# Refining a minibinder against a MOSC domain protein

The starting design was a 91-residue minibinder, two long helices joined by a loop, with no reliably predicted position on its target, a MOSC domain-containing protein from Bacilli. All structures and binding effects here were computed, and however plausible, none was measured.

Target sequence: MEEPYLHKLFIEKAVPDVTDEVLERRWRGRIYKAEIEEKEWLSHSGLAGDIVEEKRQKREKALFAYPIKHYTYWQEENNDNSIDMGDVGENFSVLEMDEFSVCIGDTYKIGDAIIQVSGPCFRPEKRYCADAFALEMQKSGRTGWYFRVVEEGYIQSKSDMEMIDRPFPALSIAACNEAMYVNKDDLRLTYDLLSCELLSASWKNTLRKRLIQY

Starting binder: GLEAVERQLRKVEERLAIYVKSLAVYEAHAERYGDIPEDSEDDSPRAKAIKAFHRELGFQARETKSALEEKITHLAILKEELREELERLRQ

Co-folded model of the target and the binder:
């Protein structure tokens, strides 16, 4: 009876210049993001202060969501309890959602806003994670995903996420990750993904580039 | 009141429709990836990686299928309770 749920909400904060020791950490998203419990306005461009390196794609990457259970996985896999919610740079730390249960175009009402799954995270912003860790996220398929914002509104942590539409039930985030990282020979899957109008164009362009290289 | 129960019933019916559609997909995946051959000495590293990923897909499909079946059962019970309440309010 557990339903999709926003447990923690993180937003970008001002930070001083970081030291070389911080930059050598494998995960460091909590240096740049702070947990917020108050209501926040969610615009089509996401949350105030958040930075996306490719600014013209901000709407397709308005919110970065990450499953909380992956933090347990990373703690065990690395024998390291220091990683915790926020460390991959997510805005949404979520329960009862993962890459296998979430599909492209899944649409949710949360607070006053409506959000829609736009694609996997290819990798977190470089300031949040070392390249080696980002590669481990990709190889394991524990990438999280982005939402675009369909209807603006106030949102808050500790909120139910009510699914209101699922236009592509076969195109999970895991299916995207399979095509990108695991089985490039599945032509049917690749065709379906490239044809999906709700899958972000930037992610599809990355898929095309990787297919050409092989 | 009557209108609140009617709205709640519509929401439950809509969610059930989404979950039933999703269940069919995970049932198909559980079957498709339910019996992945063991690695063989002839397998390339890529073939081994594909098999390992497909085993994970099968496991996750079975887990998700079970969770959806539980959610569908719960919503079916709630739907019946709301229908009974609606009948009482219309008398």
């Amino acid at each position: 009876m557990e339903e999709p749920y926003l447990h923690k909400l993180f937003i970008e904060k001002a930070v001083p210049d970081v030291t070389d020791e911080v930059l050598e950490r494998r995960w460091r998203g909590r240096i740049y993001k702070a947990e917020i419990e108050e209501k926040e306005w969610l615009s089509h461009s996401g949350l105030a202060g958040d930075i996306v390196e490719e600014k013209r794609q901000k709407r397709e990457k308005a919110l970065f969501a990450y499953p909380i259970k992956h933090y347990t996985y990373w703690q065990e896999e690395n024998n390291d309890n220091s990683i915790d919610m926020g460390d991959v740079g997510e805005n949404f730390s979520v329960l009862e959602m993962d890459e296998f249960s979430v599909c492209i175009g899944d649409t949710y009402k949360i607070g006053d806003a409506i959000i829609q799954v736009s694609g996997p995270c290819f990798r977190p912003e470089k300031r949040y994670c070392a390249d080696a860790f980002a590669l481990e996220m990709q190889k394991s398929g524990r990438t999280g995903w982005y939402f675009r914002v369909v209807e603006e509104g106030y949102i808050q942590s500790k909120s139910d996420m009510e699914m209101i539409d699922r236009p592509f039930p076969a195109l999970s985030i895991a299916a995207c990750n399979e095509a990108m990282y695991v089985n490039k020979d599945d032509l049917r899957l690749t065709y379906d993904l490239l044809s999906c109008e709700l899958l972000s164009a930037s992610w599809k362009n990355t898929l095309r580039k990787r297919l050409i290289q092989y | 009141g009557l209108e609140a129960v009617e709205r709640q019933l519509r929401k439950v019916e809509e969610r059930l429709a989404i979950y039933v559609k999703s269940l069919a997909v995970y049932e198909a995946h559980a079957e498709r990836y339910g019996d992945i051959p063991e690695d063989s000495e002839d397998d390339s590293p890529r073939a081994k990686a594909i098999k390992a990923f497909h085993r994970e897909l099968g496991f996750q499909a079975r887990e998700t299928k079970s969770a959806l079946e539980e959610k569908i059962t719960h919503l079916a019970i709630l739907k019946e309770e709301l229908r009974e309440e609606l009948e009482r309010l219309r008398q």

Each step altered the current lead, the best design up to that point. Residues belong to the binder unless marked as the target's.

## Step 1: Y19→W + K71→E

Neither Y19 in helix 1 nor K71 in helix 2 had a dependable partner. Enlarging the ring and reversing the charge was disfavored by the calculation. The placement stayed uncertain, so contacts could not explain why, and the starting design remained the current lead.

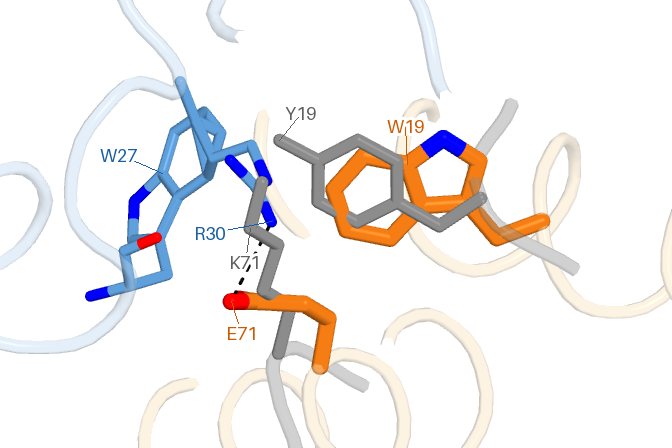
Y19→W + K71→E near target W27 and R30, with the old binder laid onto the new pose; in close-ups, old side chains are gray, new ones orange and target residues blue. Here and below, any dashes link polar atoms that lie close in one sampled model; the text counts only contacts that most of the models share.

## Step 2: E14→R

E14, in helix 1, likewise had no established contact. Arginine there brought a large predicted gain and was carried forward. The binder now took a defined position, with R14 resting against target I164. That strand residue lies near the target's acidic E162 and D165, so the charge reversal probably replaced repulsion with attraction.

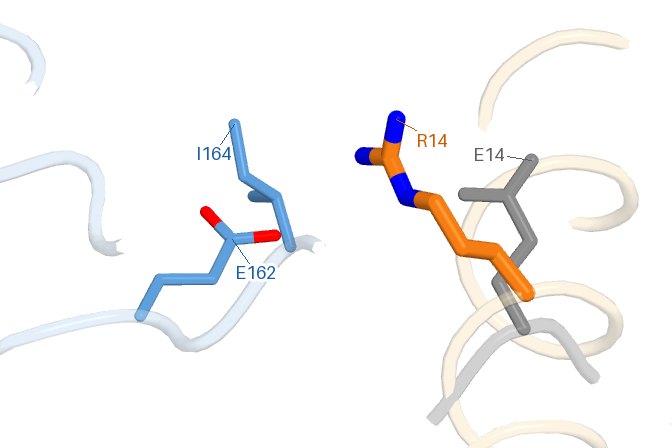
E14→R beside target E162 and I164.

## Step 3: V25→A + E41→D

V25, in helix 1, lay against target P169 and A170, while the loop residue E41 had no consistent partner. Shortening both was predicted to impair binding severely, and the pair was dropped. A25 reached only P169, and D41 still touched nothing steadily. Lost hydrophobic contact may have outweighed a new hydrogen bond from Y33 to target E178.

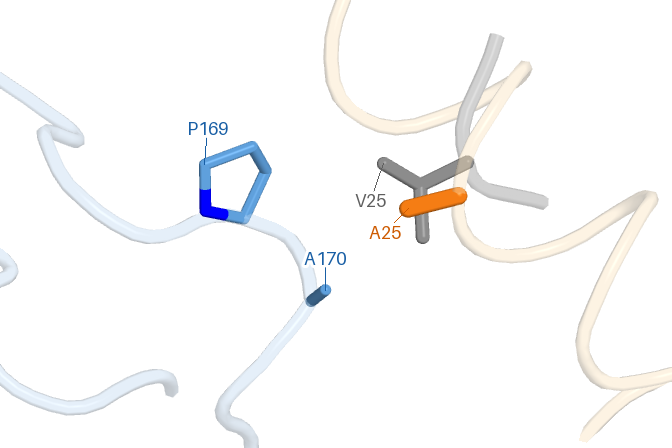
V25→A with target P169 and A170.

## Step 4: I18→V + V20→E

In helix 1, I18 covered target M163, I164, D165 and R166, whereas V20 made no lasting contact. The calculation strongly disfavored this variant, which was set aside. It had no dependable placement. Valine may have been too short to fill the space at position 18, though the added charge could also have mattered.

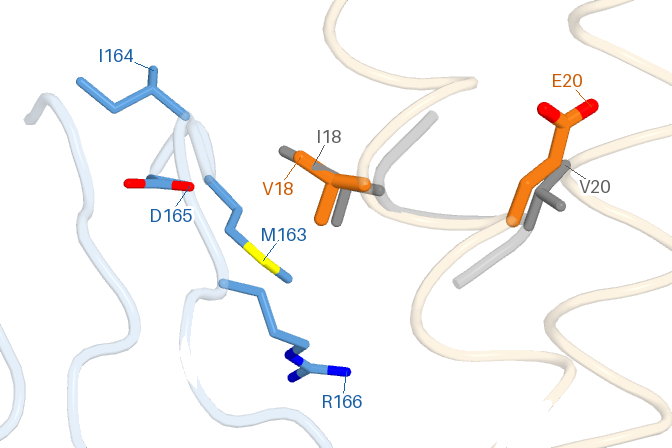
I18→V + V20→E near target M163, I164, D165 and R166.

## Step 5: I50→M + E56→L

Along helix 2, I50 touched target V182 and N183, and E56 leaned on target F100. The result was a large predicted loss, leaving the current lead in place. M50 kept only N183, and L56 had no steady partner. Both side chains were hydrophobic, but their shapes apparently suited these spots poorly.

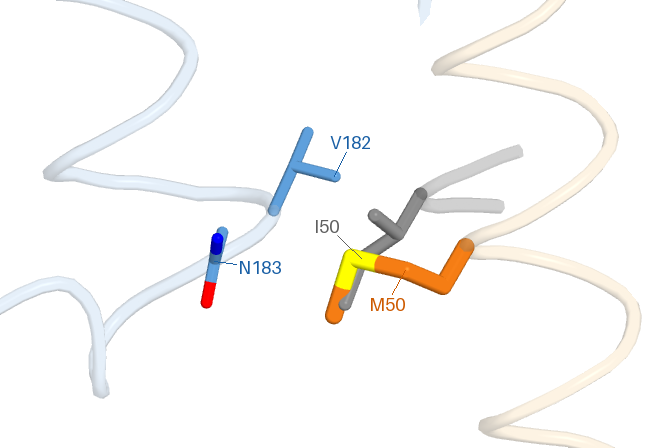
I50→M with target V182 and N183.

## Step 6: R14→W + S22→L

R14 rested on target I164, and S22, two turns along the helix, hydrogen-bonded to target R166. Predicted binding fell sharply, so neither change was kept. The binder lost its defined position, plausibly because it gave up both a positive charge near the acidic strand and a hydrogen-bonding hydroxyl.

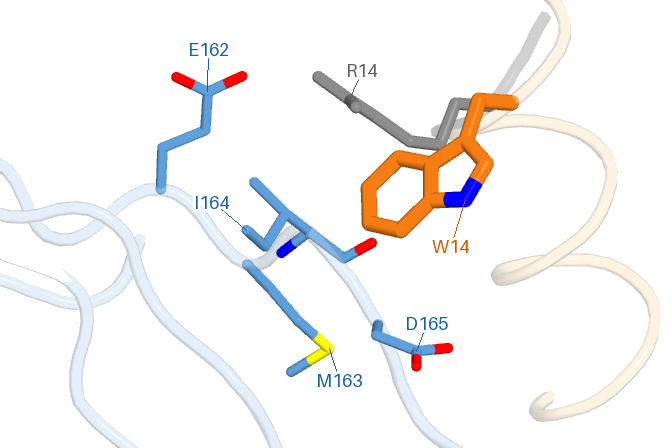
R14→W, laid onto the earlier pose, with target E162, M163, I164 and D165.

## Step 7: I50→L + L57→A

I50 sat against target V182 and N183, and L57 against target F100. This pair was predicted to impair binding greatly and was discarded. L50 retained both partners, but A57 only grazed F100. Reduced cover of that ring seemed the likelier cause, and a new salt bridge from R32 to target D186 did not compensate.

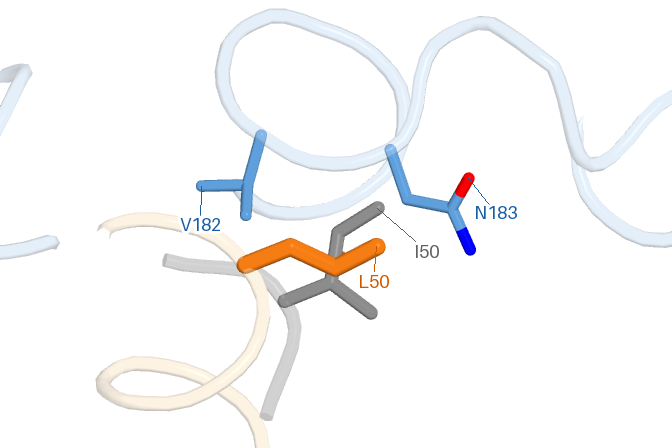
I50→L beside target V182 and N183.

## Step 8: R14→M + F53→Y

R14 contacted target I164, while F53 in helix 2 lay on the target's helical A174, E178 and V182. A large predicted loss followed, and the current lead stood. No reliable placement emerged. Removing the charge at 14 or pushing a hydroxyl into the packing at 53 could each have been responsible.

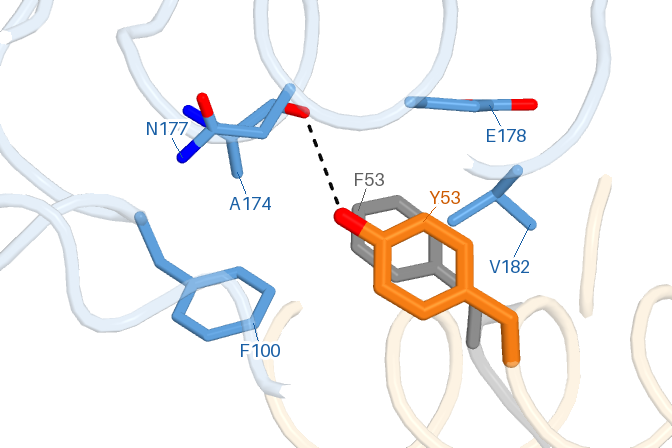
F53→Y among target F100, A174, N177, E178 and V182.

## Step 9: S22→D + E56→D

S22 hydrogen-bonded to target R166, and E56 touched target F100. The two aspartates were heavily disfavored by the calculation and went no further. The binder's position became uncertain. Although aspartate can pair with arginine, it is short, costly to bury and a poor helix former, any of which may have counted here.

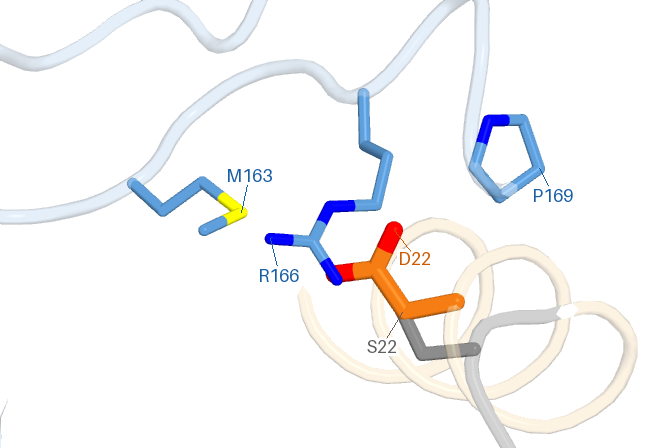
S22→D, laid onto the earlier pose, with target M163, R166 and P169.

## Step 10: Y33→N

Y33, late in helix 1, had no persistent target contact. Asparagine was predicted to impair binding and was not adopted. N33 also lacked a partner. Elsewhere, K11 gained a salt bridge to target E162, while K71 lost one to target E3. The effect was presumably indirect, since local contacts did not explain it.

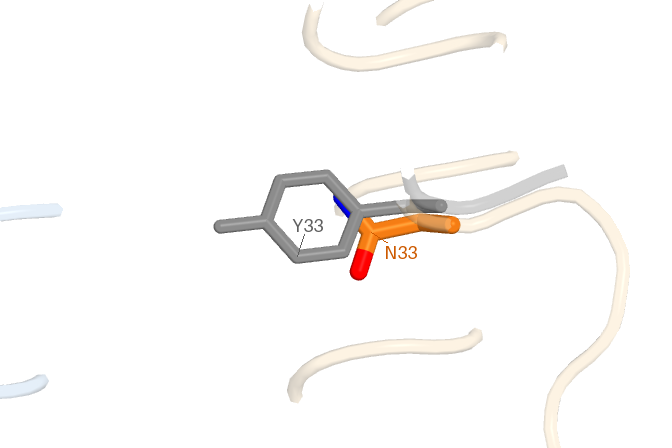
Y33→N, with no target residue close enough to be drawn.

## Step 11: S22→T + T64→I

S22 offered its hydroxyl to target R166, while T64 in helix 2 had no regular partner. The calculation favored this pair, which became the current lead. T22 kept the hydrogen bond and also packed against R166, and I64 reached target F100 and S101. K21 shifted its packing from target P169 to R166. Either change may have helped by adding nonpolar contact.

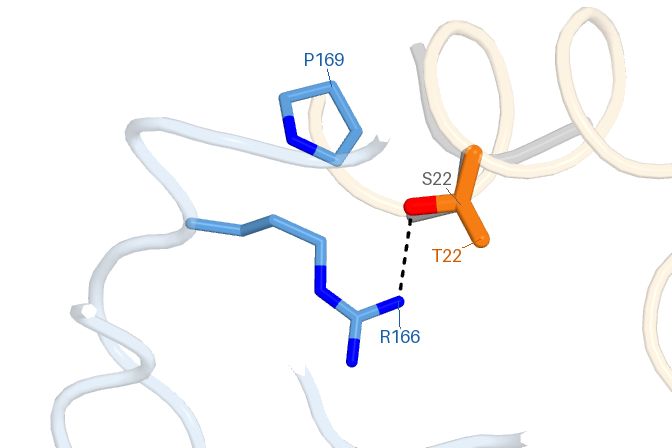
S22→T with target R166 and P169.

## Step 12: K11→E + I18→L

K11, in helix 1, only brushed target E162, whereas I18 spanned target M163 through R166. The predicted loss was large, and both changes were abandoned. The model no longer settled on a placement. Glutamate may have repelled E162, or leucine's different branching may have spoiled the fit at 18.

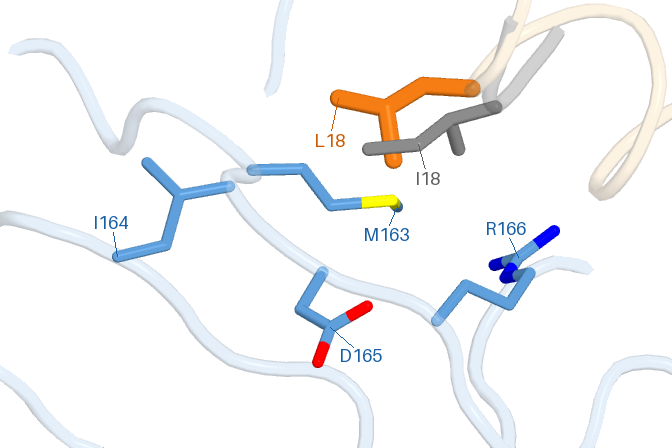
I18→L against target M163, I164, D165 and R166.

## Step 13: Q60→A + A67→S

In helix 2, Q60 touched target F100, and A67 had no stable contact. Together the changes were predicted to improve binding, and both were retained. A60 still met F100, and S67 remained unpartnered. E56 gained a salt bridge to target R142, while R14 lost one to target E162. The smaller residue at 60 perhaps let the helix settle better, though its effect was not isolated.

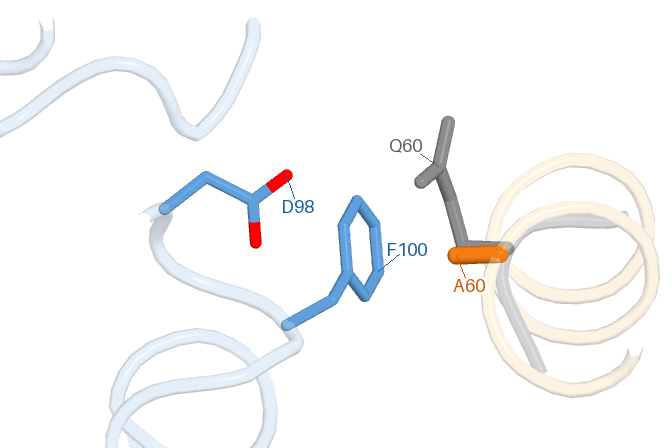
Q60→A near target D98 and F100.

## Step 14: K21→L + A60→Y

K21, in helix 1, packed on target R166 and hydrogen-bonded to its backbone, while A60 faced target F100. This combination was strongly disfavored, so the current lead was unchanged. The placement became unreliable. Leucine's side chain could not supply that hydrogen bond, and tyrosine may have crowded F100.

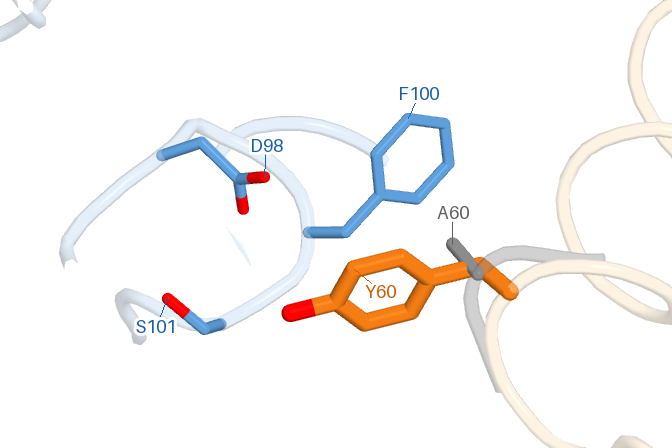
A60→Y with target D98, F100 and S101.

## Step 15: K11→L

K11 made only glancing contact with target E162. With leucine, predicted binding was essentially unchanged, and lysine stayed. L11 hardly touched E162 either, while R15 formed a salt bridge to it. The positive charge at 11 appeared dispensable, perhaps because a neighbor could stand in.

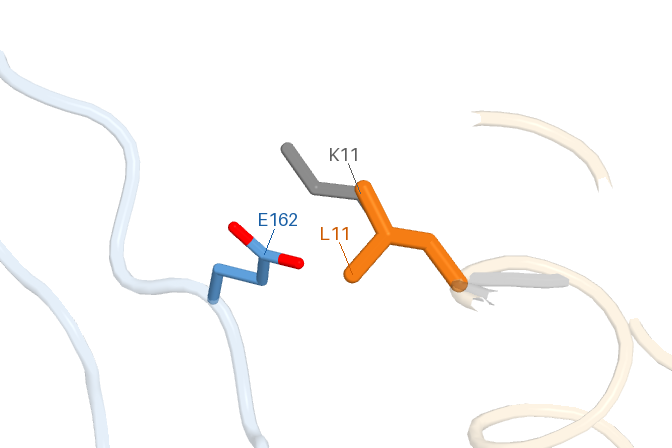
K11→L beside target E162.

## Step 16: I18→A + Y26→F

I18 lay across target M163 through R166, and Y26, also in helix 1, hydrogen-bonded to the backbone of target F100. The calculation gave a steep predicted loss, and the variant was left behind. It had no trustworthy position. Alanine removed most of a packing side chain and phenylalanine removed a hydroxyl, so either could have been to blame.

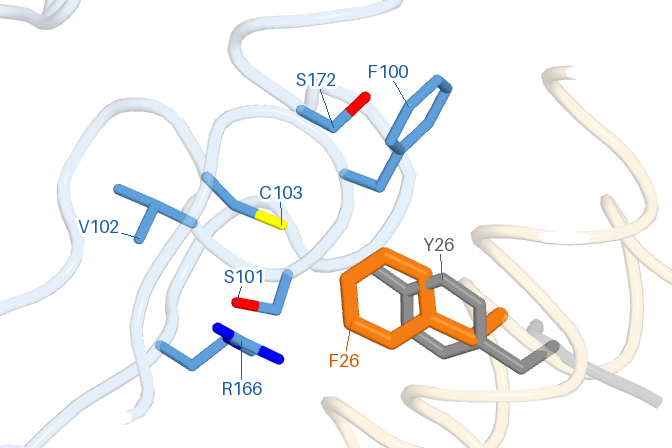
Y26→F, laid onto the earlier pose, with target F100, S101, V102, C103, R166 and S172.

## Step 17: K11→N

K11 still just skimmed target E162. Asparagine was neutral in the calculation and was not taken up. N11 did hydrogen-bond to E162, but such a bond at the edge of an interface probably did little more than replace one to water.

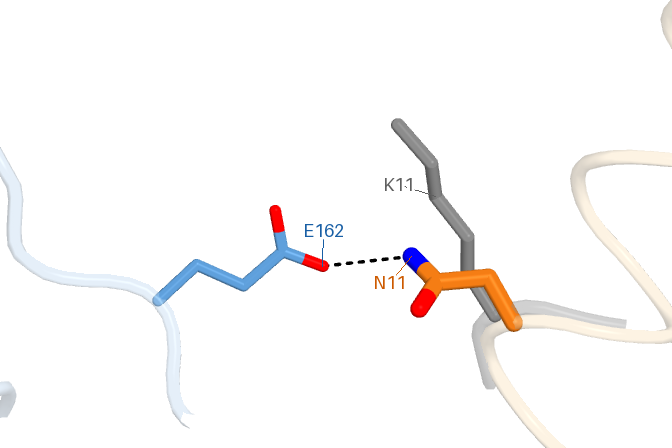
K11→N next to target E162.

## What this target wants from a binder

The best design came from step 13 and carried E14→R, S22→T, Q60→A, T64→I and A67→S. It had a confidently modelled interface and a large predicted gain over the start.

Final binder: GLEAVERQLRKVERRLAIYVKTLAVYEAHAERYGDIPEDSEDDSPRAKAIKAFHRELGFAAREIKSSLEEKITHLAILKEELREELERLRQ

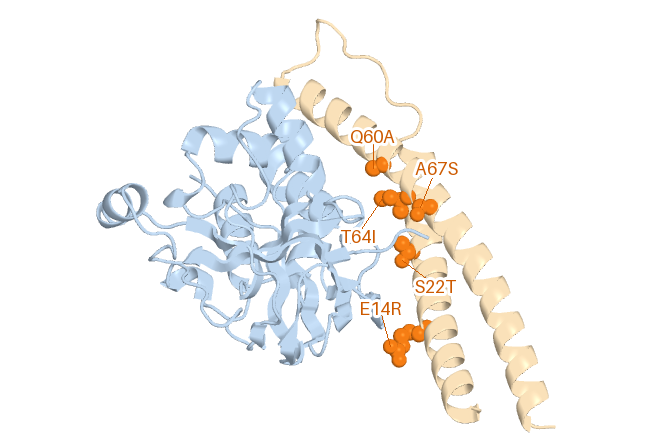
The final complex, with the target pale blue, the binder pale orange and side chains that differ from the start as orange spheres.

In helix 1, the predictions favored arginine at 14 beside the target's acidic strand, the only gain traced to a single change. They also favored designs with isoleucine at 18 across that strand, lysine at 21 and threonine at 22 bonding to target R166, valine at 25 on target P169, and tyrosine at 26 reaching the backbone of target F100.

In helix 2, the favored designs surrounded target F100 with hydrophobic F53, L57 and I64 and a small A60. I50 and F53 covered target V182. Polar contacts completed the modelled interface: R46 to target D185, H54 to target E178, E56 to target R142, and Y19 and K71 to target E3.

Position 11 tolerated leucine or asparagine without predicted benefit. The predictions argued against glutamate at 14 and against losing Y33, despite its lack of steady contact. With less certainty, because these changes came in pairs, they also argued against shrinking or reshaping I18, trimming V25 or L57, removing the hydrogen-bonding groups at 21, 22 or 26, and placing a bulky ring at 60.